Mutational analysis of a minibinder against a PTS EIIA type-2 domain-containing protein

The target was a PTS EIIA type-2 domain-containing protein from unclassified Planctomycetota.

Target sequence: MRLGELLTEQLITFDVTASNKWEAIDALLDLLVRSGKVKAEQRKVLSDALVARENIASTGLEHGIAIPHASVDVLDEAVAVFAIARGGIPFQANDSMPAKLIILLLIPRKSIQKHIRTLTCIAKLLNFEEMRNALLNAATPADVLRIIKEEEEKSPA

Starting binder sequence: SVLEEALEKYKKYPKKPRFVRSYYRMFMADFGDRLSEEEIEEAFKDFLEENKEVLEELEEAEQ

Structure prediction before any mutation:
């Protein structure tokens, strides 16, 4: 529900090597598989869902924020990966800026309220310039997670 | 609609309509085949209320 509740240090990366949004989505999905948050057998159906959703309307927003995501039947709980791509990745964003803060999110299809709440929390967290700068300047996944959790603890769940 | 009301309220601000439009499109893409238009509108109204401080920040950043 809160972003900090979906993440561990293993699910935060600075090391996305991608020339476009499709490569970024693949790299982040591979991280979910490597972490054990999703099964390798699920990778194809999850990839297909992410691609289908992205093709409806770009999930590249404003200010370097992108939230590639999909609702899926094969998962019982929401999972996320957070990438900090300081060099920026083309994401066909609504403001035409490259994506630097990328959250890949997979949500059980039956969990509509969790879907809405999670997007609301991410928007509330990332749409402040001070917060974006703190995340872009963070040195480690542990620092990223601490920054997120401290900020989210300032608001009721 | 909640979209039209928000765009009218914020039409004089350069950044607020883009924020509103971007997340409205996301809500429509995510829920258009599972929720009624009225249900999506109510969810989006709640989203805007939750993000009221973001909307204030966008205007201050332009000044």
């Amino acid at each position: 529900m809160r972003l900090g509740e979906l993440l561990t240090e293993q699910l935060i990366t600075f090391d996305v090597t991608a020339s476009n949004k499709w490569e970024a989505i693949d790299a982040l999905l591979d991280l979910l598989v490597r972490s054990g948050k999703v099964k390798a057998e699920q990778r194809k159906v999850l990839s297909d869902a992410l691609v289908a959703r992205e093709n409806i309307a770009s999930t590249g927003l404003e200010h370097g924020i992108a939230i590639p995501h999909a609702s899926v039947d094969v998962l019982d709980e929401a999972v996320a990966v957070f990438a900090i791509a300081r060099g920026g990745i083309p994401f066909q964003a609504n403001d035409s800026m490259p994506a630097k803060l990328i959250i890949l999110l997979l949500i059980p299809r039956k969990s509509i309220q969790k879907h809405i709440r999670t997007l609301t929390c991410i928007a509330k967290l990332l749409n402040f310039e001070e917060m974006r700068n703190a995340l872009l300047n963070a040195a480690t996944p542990a620092d990223v997670l601490r920054i997120i959790k401290e900020e989210e603890e300032k608001s009721p769940a | 609609s909640v979209l039209e009301e928000a765009l009218e309220k914020y039409k004089k601000y350069p950044k607020k309509p883009r924020f509103v439009r971007s997340y409205y499109r996301m809500f429509m893409a995510d829920f258009g085949d599972r929720l009624s238009e009225e249900e999506i509108e109510e969810a989006f109204k709640d989203f805007l209320e939750e993000n009221k401080e973001v909307l204030e920040e966008l205007e201050e950043a332009e000044q």

All structures and binding outcomes described here were predicted computationally, and none was measured experimentally.

The first candidate combined Y23F, R34E and N51I. In the starting binder, Tyr23 touched target Leu61 and Ala123 and hydrogen-bonded to Asn127; binder Arg34 contacted target Ser71, Arg109 and Ile112; and binder Asn51 bonded to the backbone of target Lys124. Predicted affinity decreased. The binder shifted, with Phe23 lying against target Leu119, Thr120 and Ala123. All three positions lost their hydrogen bonds, which may have contributed jointly.

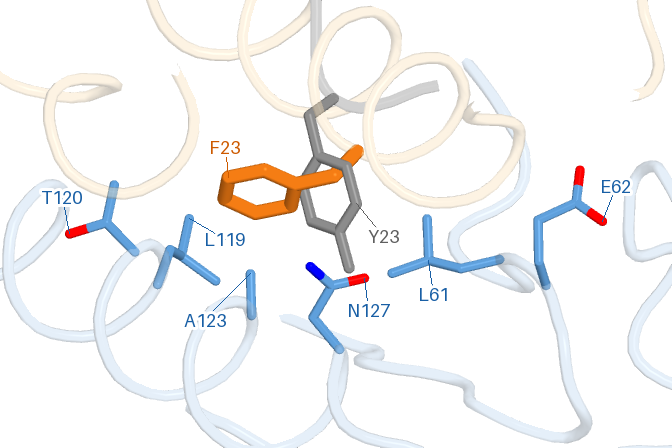
Y23F, with the old side chain in gray, the new one in orange and target residues, including Leu61, Ala123 and Asn127, in blue. Each close-up shows one of several predicted models, with close polar atoms joined by dashes; the discussion ignores those that don't recur across predictions.

R18H, S22A and R34Y came next. Besides Arg34, these replaced Arg18, which rested on target Glu62 and Asp95, and Ser22, which hydrogen-bonded to target Glu62 and Asn94. Predicted affinity decreased sharply. His18 retained target Glu62 and Tyr34 bonded to target Arg109, but Ala22 lacked the serine's hydroxyl. Lost bonds to target Glu62, Asn94 and Ser71 were a plausible cause.

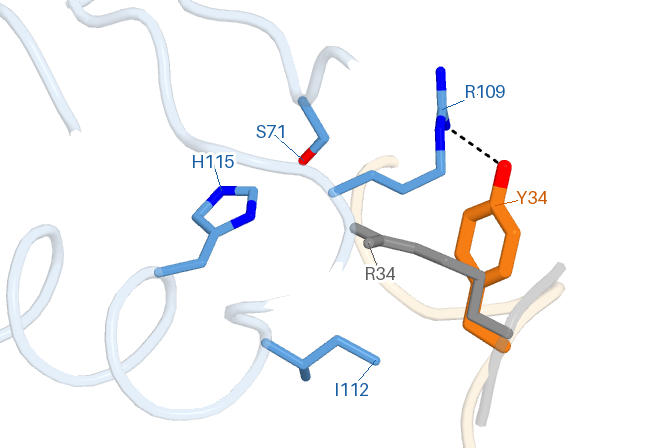
R34Y beside target Ser71, Arg109 and Ile112.

Another candidate joined S22Y and R34Y with F31N, replacing a ring that lay against target Ile112, His115 and Ile116. A large decrease in predicted affinity followed, and the binder could not be placed reliably. Crowding at position 22 and lost hydrophobic packing at 31 were possible reasons, but no dependable contacts were available to check them.

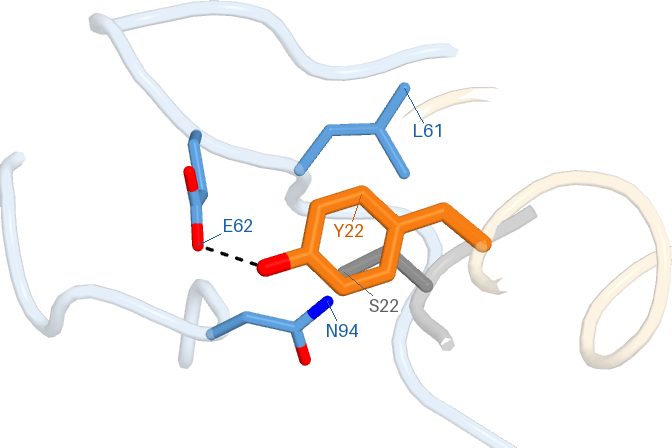
S22Y with target Leu61, Glu62 and Asn94.

N51Q alone lengthened the amide side chain that contacted target Lys124. Predicted affinity increased, and this candidate replaced the start as the incumbent. Gln51 hydrogen-bonded to the backbones of target Thr120 and Lys124 and packed against Ala123 and Lys124. The extra methylene probably let it sit more closely along this target helix.

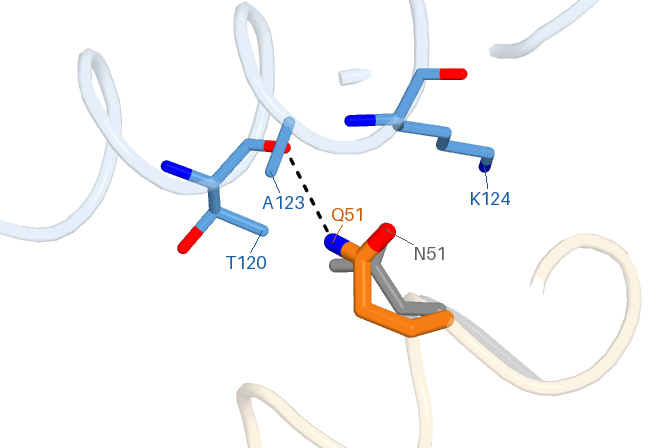
N51Q with target Thr120, Ala123 and Lys124.

K16A, Y23W and E57Y were added to that design. Lys16 had no persistent partner, Tyr23 met target Leu61, Ala123 and Asn127, and binder Glu57 touched target Phe128. Predicted affinity increased, so all three mutations entered the incumbent. Ala16 remained outside the interface. Trp23 gave up the bond to target Asn127 but covered a hydrophobic patch of Leu61, Ile67, Leu119 and Ala123. Tyr57 lay against target Phe128 and bonded to the Glu129 backbone. Either aromatic residue could have helped.

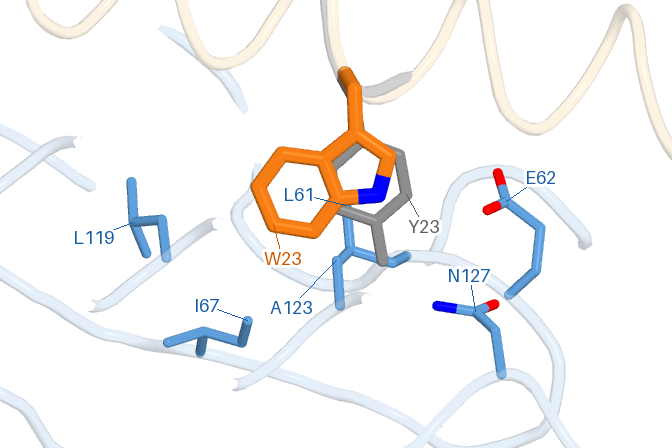
Y23W among target Leu61, Ile67, Leu119 and Ala123.

R18E, R25N and Q51G changed Arg18 beside target Glu62, binder Arg25 against target Ala57 and Asn94, and the glutamine along the target helix. Predicted affinity decreased. Asn25 and Gly51 made no lasting contacts, and Glu18 put a negative charge near target Glu62. Both repulsion and lost contacts may have mattered.

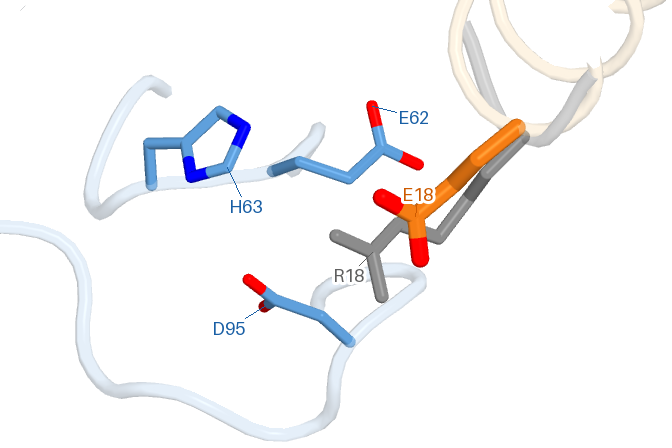
R18E near target Glu62, His63 and Asp95.

Y57E reverted the tyrosine that contacted target Phe128 and Glu129. The reversion decreased predicted affinity. Glu57 still touched target Phe128 but made no backbone bond, suggesting that the tyrosine's ring or hydroxyl contributed in its own right.

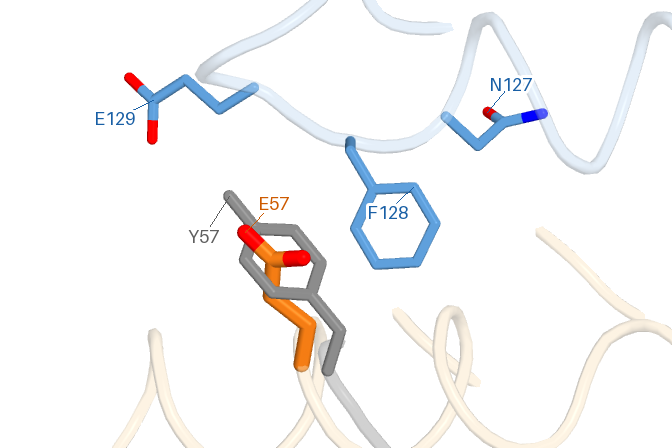
Y57E with target Asn127, Phe128 and Glu129.

M26R replaced a methionine nestled against target Thr59, Leu61 and His69. Predicted affinity decreased steeply. Arg26 kept only target Leu61, and binder Ser22 lost its bond to target Glu62. The site appeared to suit a flexible nonpolar chain better than a longer, charged one.

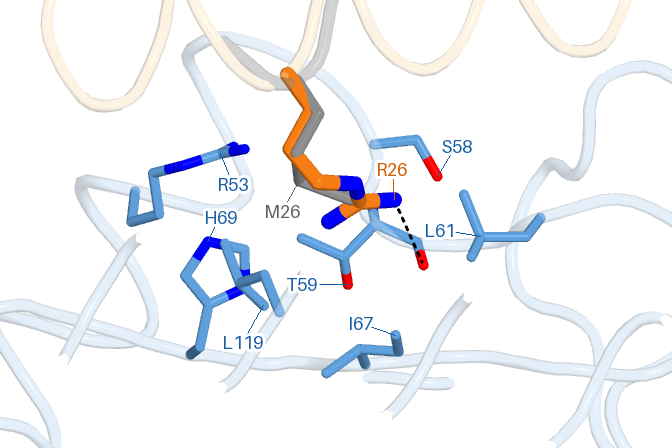
M26R among target Thr59, Leu61 and His69.

Y57P put proline in place of the tyrosine at target Phe128 and Glu129. The result was a decrease in predicted affinity, despite a new salt bridge between binder Asp33 and target Arg109. Pro57 held neither former partner and may also have strained its helix.

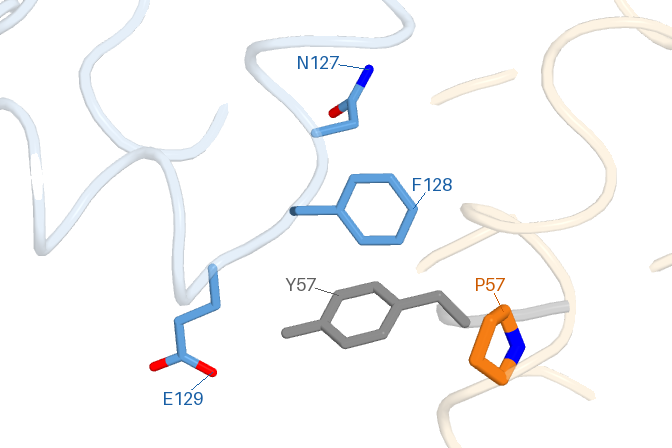
Y57P with target Asn127, Phe128 and Glu129.

P17V, W23Y and Y57R altered a noncontacting proline, the tryptophan on the hydrophobic patch and the tyrosine at target Phe128. Predicted affinity was essentially unchanged, and the incumbent stayed. Tyr23 regained its bond to target Asn127, while binder Arg57 touched target Phe128 and formed a salt bridge with Glu130. These polar contacts may have offset those given up.

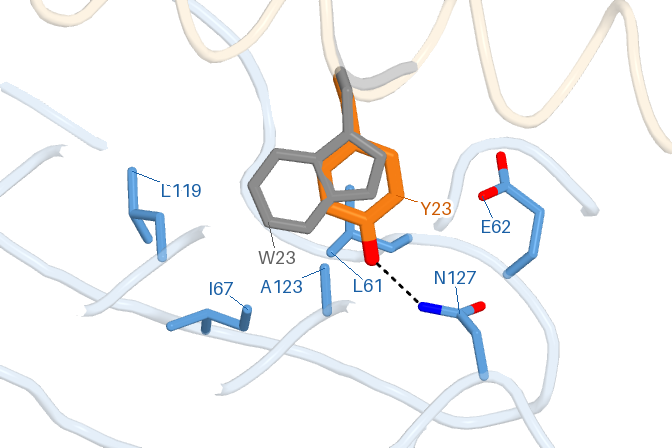
W23Y with target Leu61, Ile67, Ala123 and Asn127.

R18D, M26H and L58S replaced the arginine at target Glu62, the methionine at target Thr59, Leu61 and His69, and a leucine that grazed target His63 and Asn127. Predicted affinity decreased greatly. Asp18 faced the like-charged target Glu62, binder His26 missed target His69, and binder Ser58 had no stable partner. Repulsion and poorer packing probably combined.

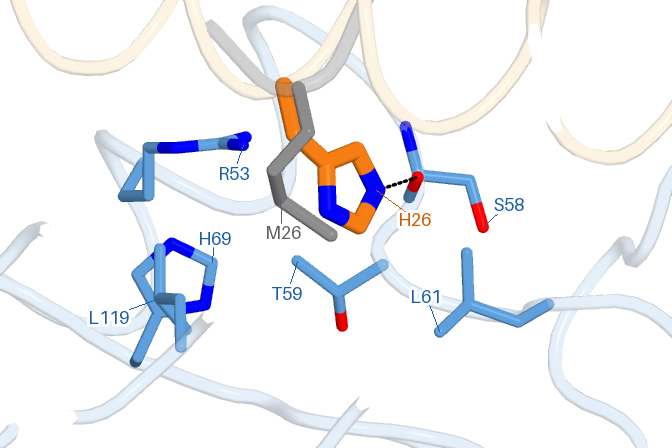
M26H among target Thr59, Leu61 and His69.

F19L, F31W and E53Q were tested together. Their original side chains had respectively touched target Asn127, covered target Ile112, His115 and Ile116, and brushed target Phe128. The decrease in predicted affinity was large. All three replacements kept those partners, so their own contacts did not explain it. Elsewhere, hydrogen bonds to target His115, Ser71 and Glu129 disappeared, perhaps reflecting a disturbed fit.

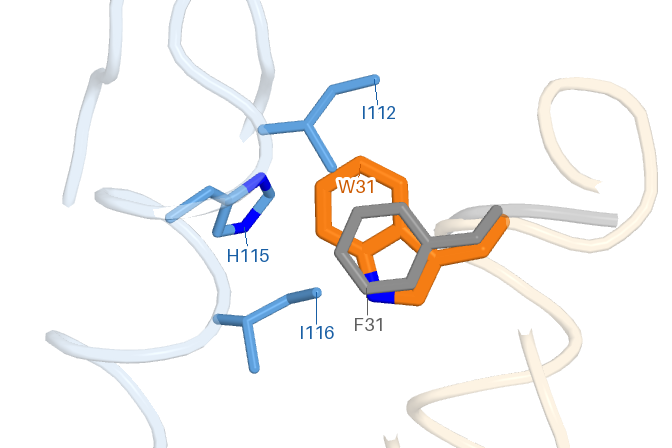
F31W against target Ile112, His115 and Ile116.

A29S, A43G and E53G changed an alanine resting on target Ile56 and two residues that only skimmed target Ile116 and Phe128. Predicted affinity decreased. Ser29 made marginal contacts and the glycines no steady ones. Weaker packing and glycine's tendency to loosen helices were both plausible causes.

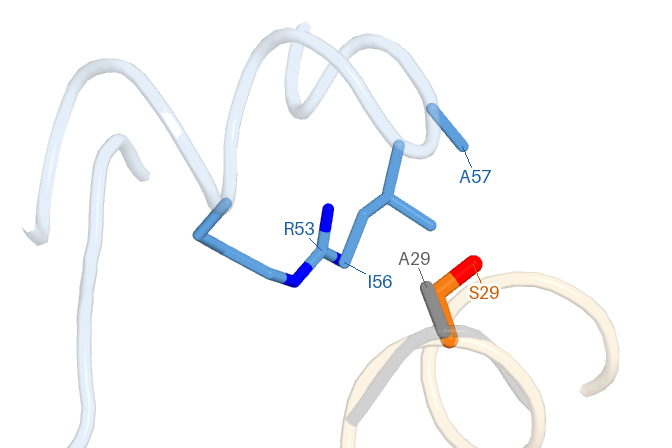
A29S near target Arg53, Ile56 and Ala57.

F31R exchanged the ring on target Ile112, His115 and Ile116 for a charged chain. This decreased predicted affinity. Arg31 found no consistent partner, probably because the largely nonpolar surface offered nothing to balance its charge.

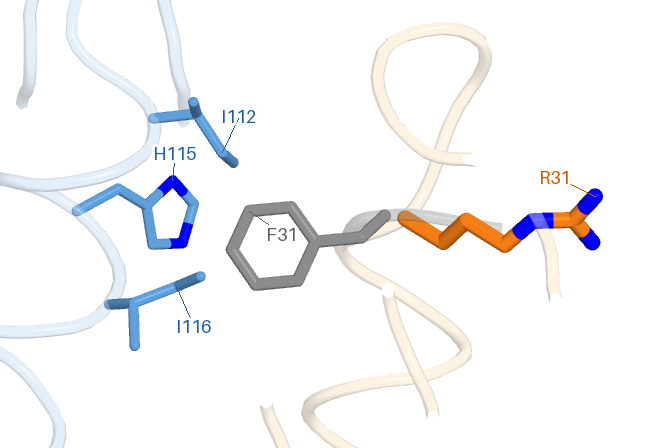
F31R with target Ile112, His115 and Ile116.

Q51I replaced the glutamine bonded to the backbones of target Thr120 and Lys124. Predicted affinity held about level, and the incumbent was retained. Ile51 packed against target Lys124, and binder Asp33 gained a salt bridge with target Arg109. The glutamine's hydrogen bonds therefore seemed replaceable, whether by nonpolar packing or by the distant bridge.

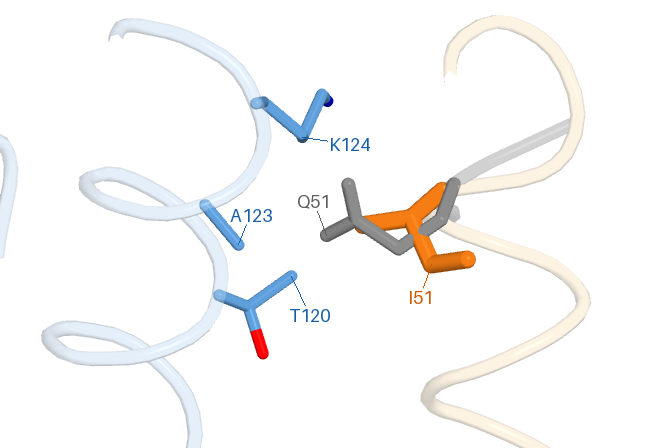
Q51I with target Thr120, Ala123 and Lys124.

D30Y replaced an aspartate that formed a salt bridge with target Arg53 and hydrogen bonds with His69 and His115. Predicted affinity decreased markedly. Tyr30 touched all three and bonded to target Ser71 and His115, but the salt bridge and His69 bond were gone. A compact negative charge apparently mattered more here than broad contact.

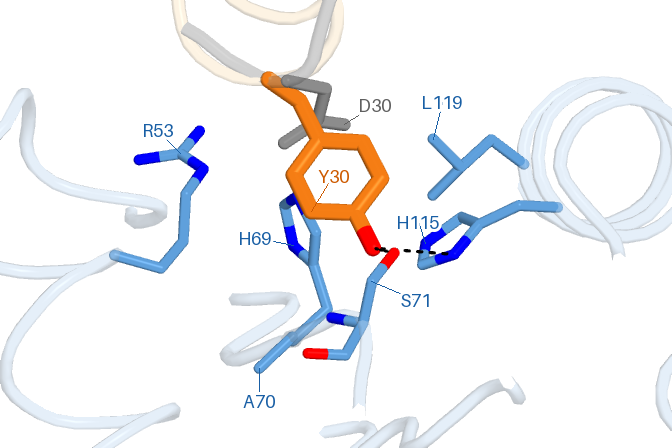
D30Y among target Arg53, His69, Ser71 and His115.

The next candidate carried E50A, Q51N and V54I. Glu50 had formed salt bridges with target Arg117 and Lys124, binder Gln51 had bonded to the same helix, and binder Val54 had touched target Asn127 and Phe128. Predicted affinity decreased. Ala50 lost both bridges and Asn51 kept only the bond to target Lys124, losses that likely outweighed the new contact of Ile54 with that lysine.

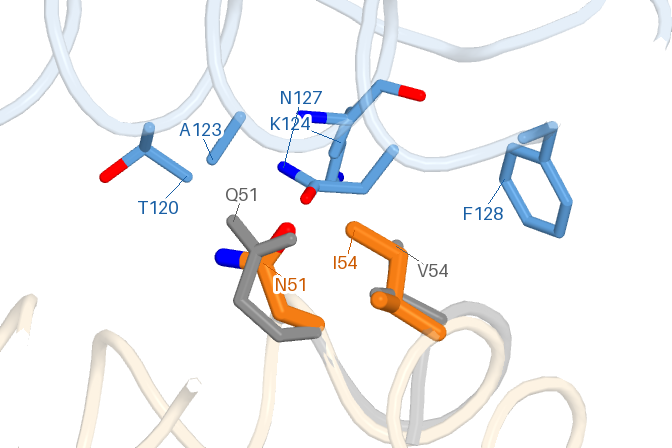
V54I and Q51N with target Thr120, Lys124, Asn127 and Phe128.

F47L, E50K and Y57N changed the phenylalanine on target Thr120 and Ala123, the bridging glutamate and the tyrosine at target Phe128 and Glu129. Predicted affinity decreased substantially. Leu47 retained only target Thr120, and binder Asn57 only target Phe128. Lys50 could not pair with the target's basic residues, so charge reversal plausibly compounded the loss of both rings.

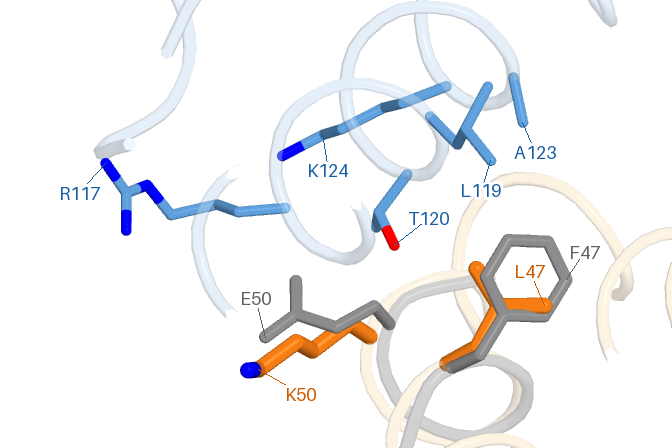
E50K and F47L with target Arg117, Thr120, Ala123 and Lys124.

The best design overall carried K16A, Y23W, N51Q and E57Y. Its predicted affinity exceeded that of the start, and its interface was modelled with confidence.

Final binder sequence: SVLEEALEKYKKYPKAPRFVRSWYRMFMADFGDRLSEEEIEEAFKDFLEEQKEVLEYLEEAEQ

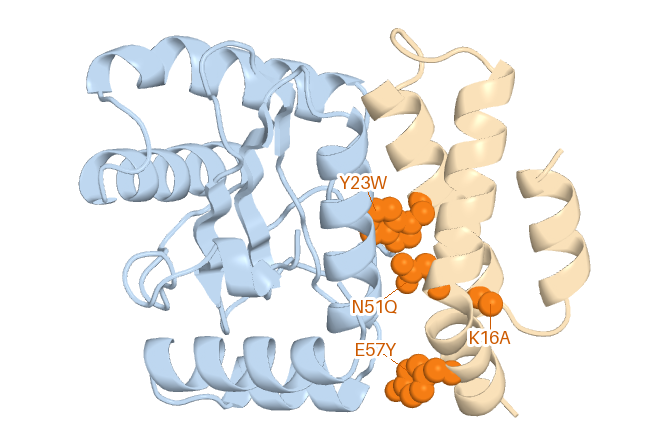
The final complex, with the target in pale blue, the binder in pale orange and side chains that differ from the start as orange spheres.

The predictions favored an interface anchored on the binder's second helix. Single mutations supported Asp30 as a small acid facing target Arg53, His69 and His115, binder Met26 as a flexible nonpolar chain by target Leu61, and binder Phe31 as a hydrophobic ring on target Ile112 and Ile116. On the third helix, they favored glutamine or isoleucine at 51, and tyrosine over glutamate or proline at 57. Combined mutations gave less direct support for binder Arg18, Ser22, Arg34, Phe47 and Glu50, and suggested that Tyr23 with Arg57 could stand in for Trp23 with Tyr57. The predictions argued against arginine at 26 or 31 and a bulky neutral residue at 30 and, more tentatively, against acids near target Glu62, positive charge near target Arg117 and Lys124, and glycine within the binder's helices.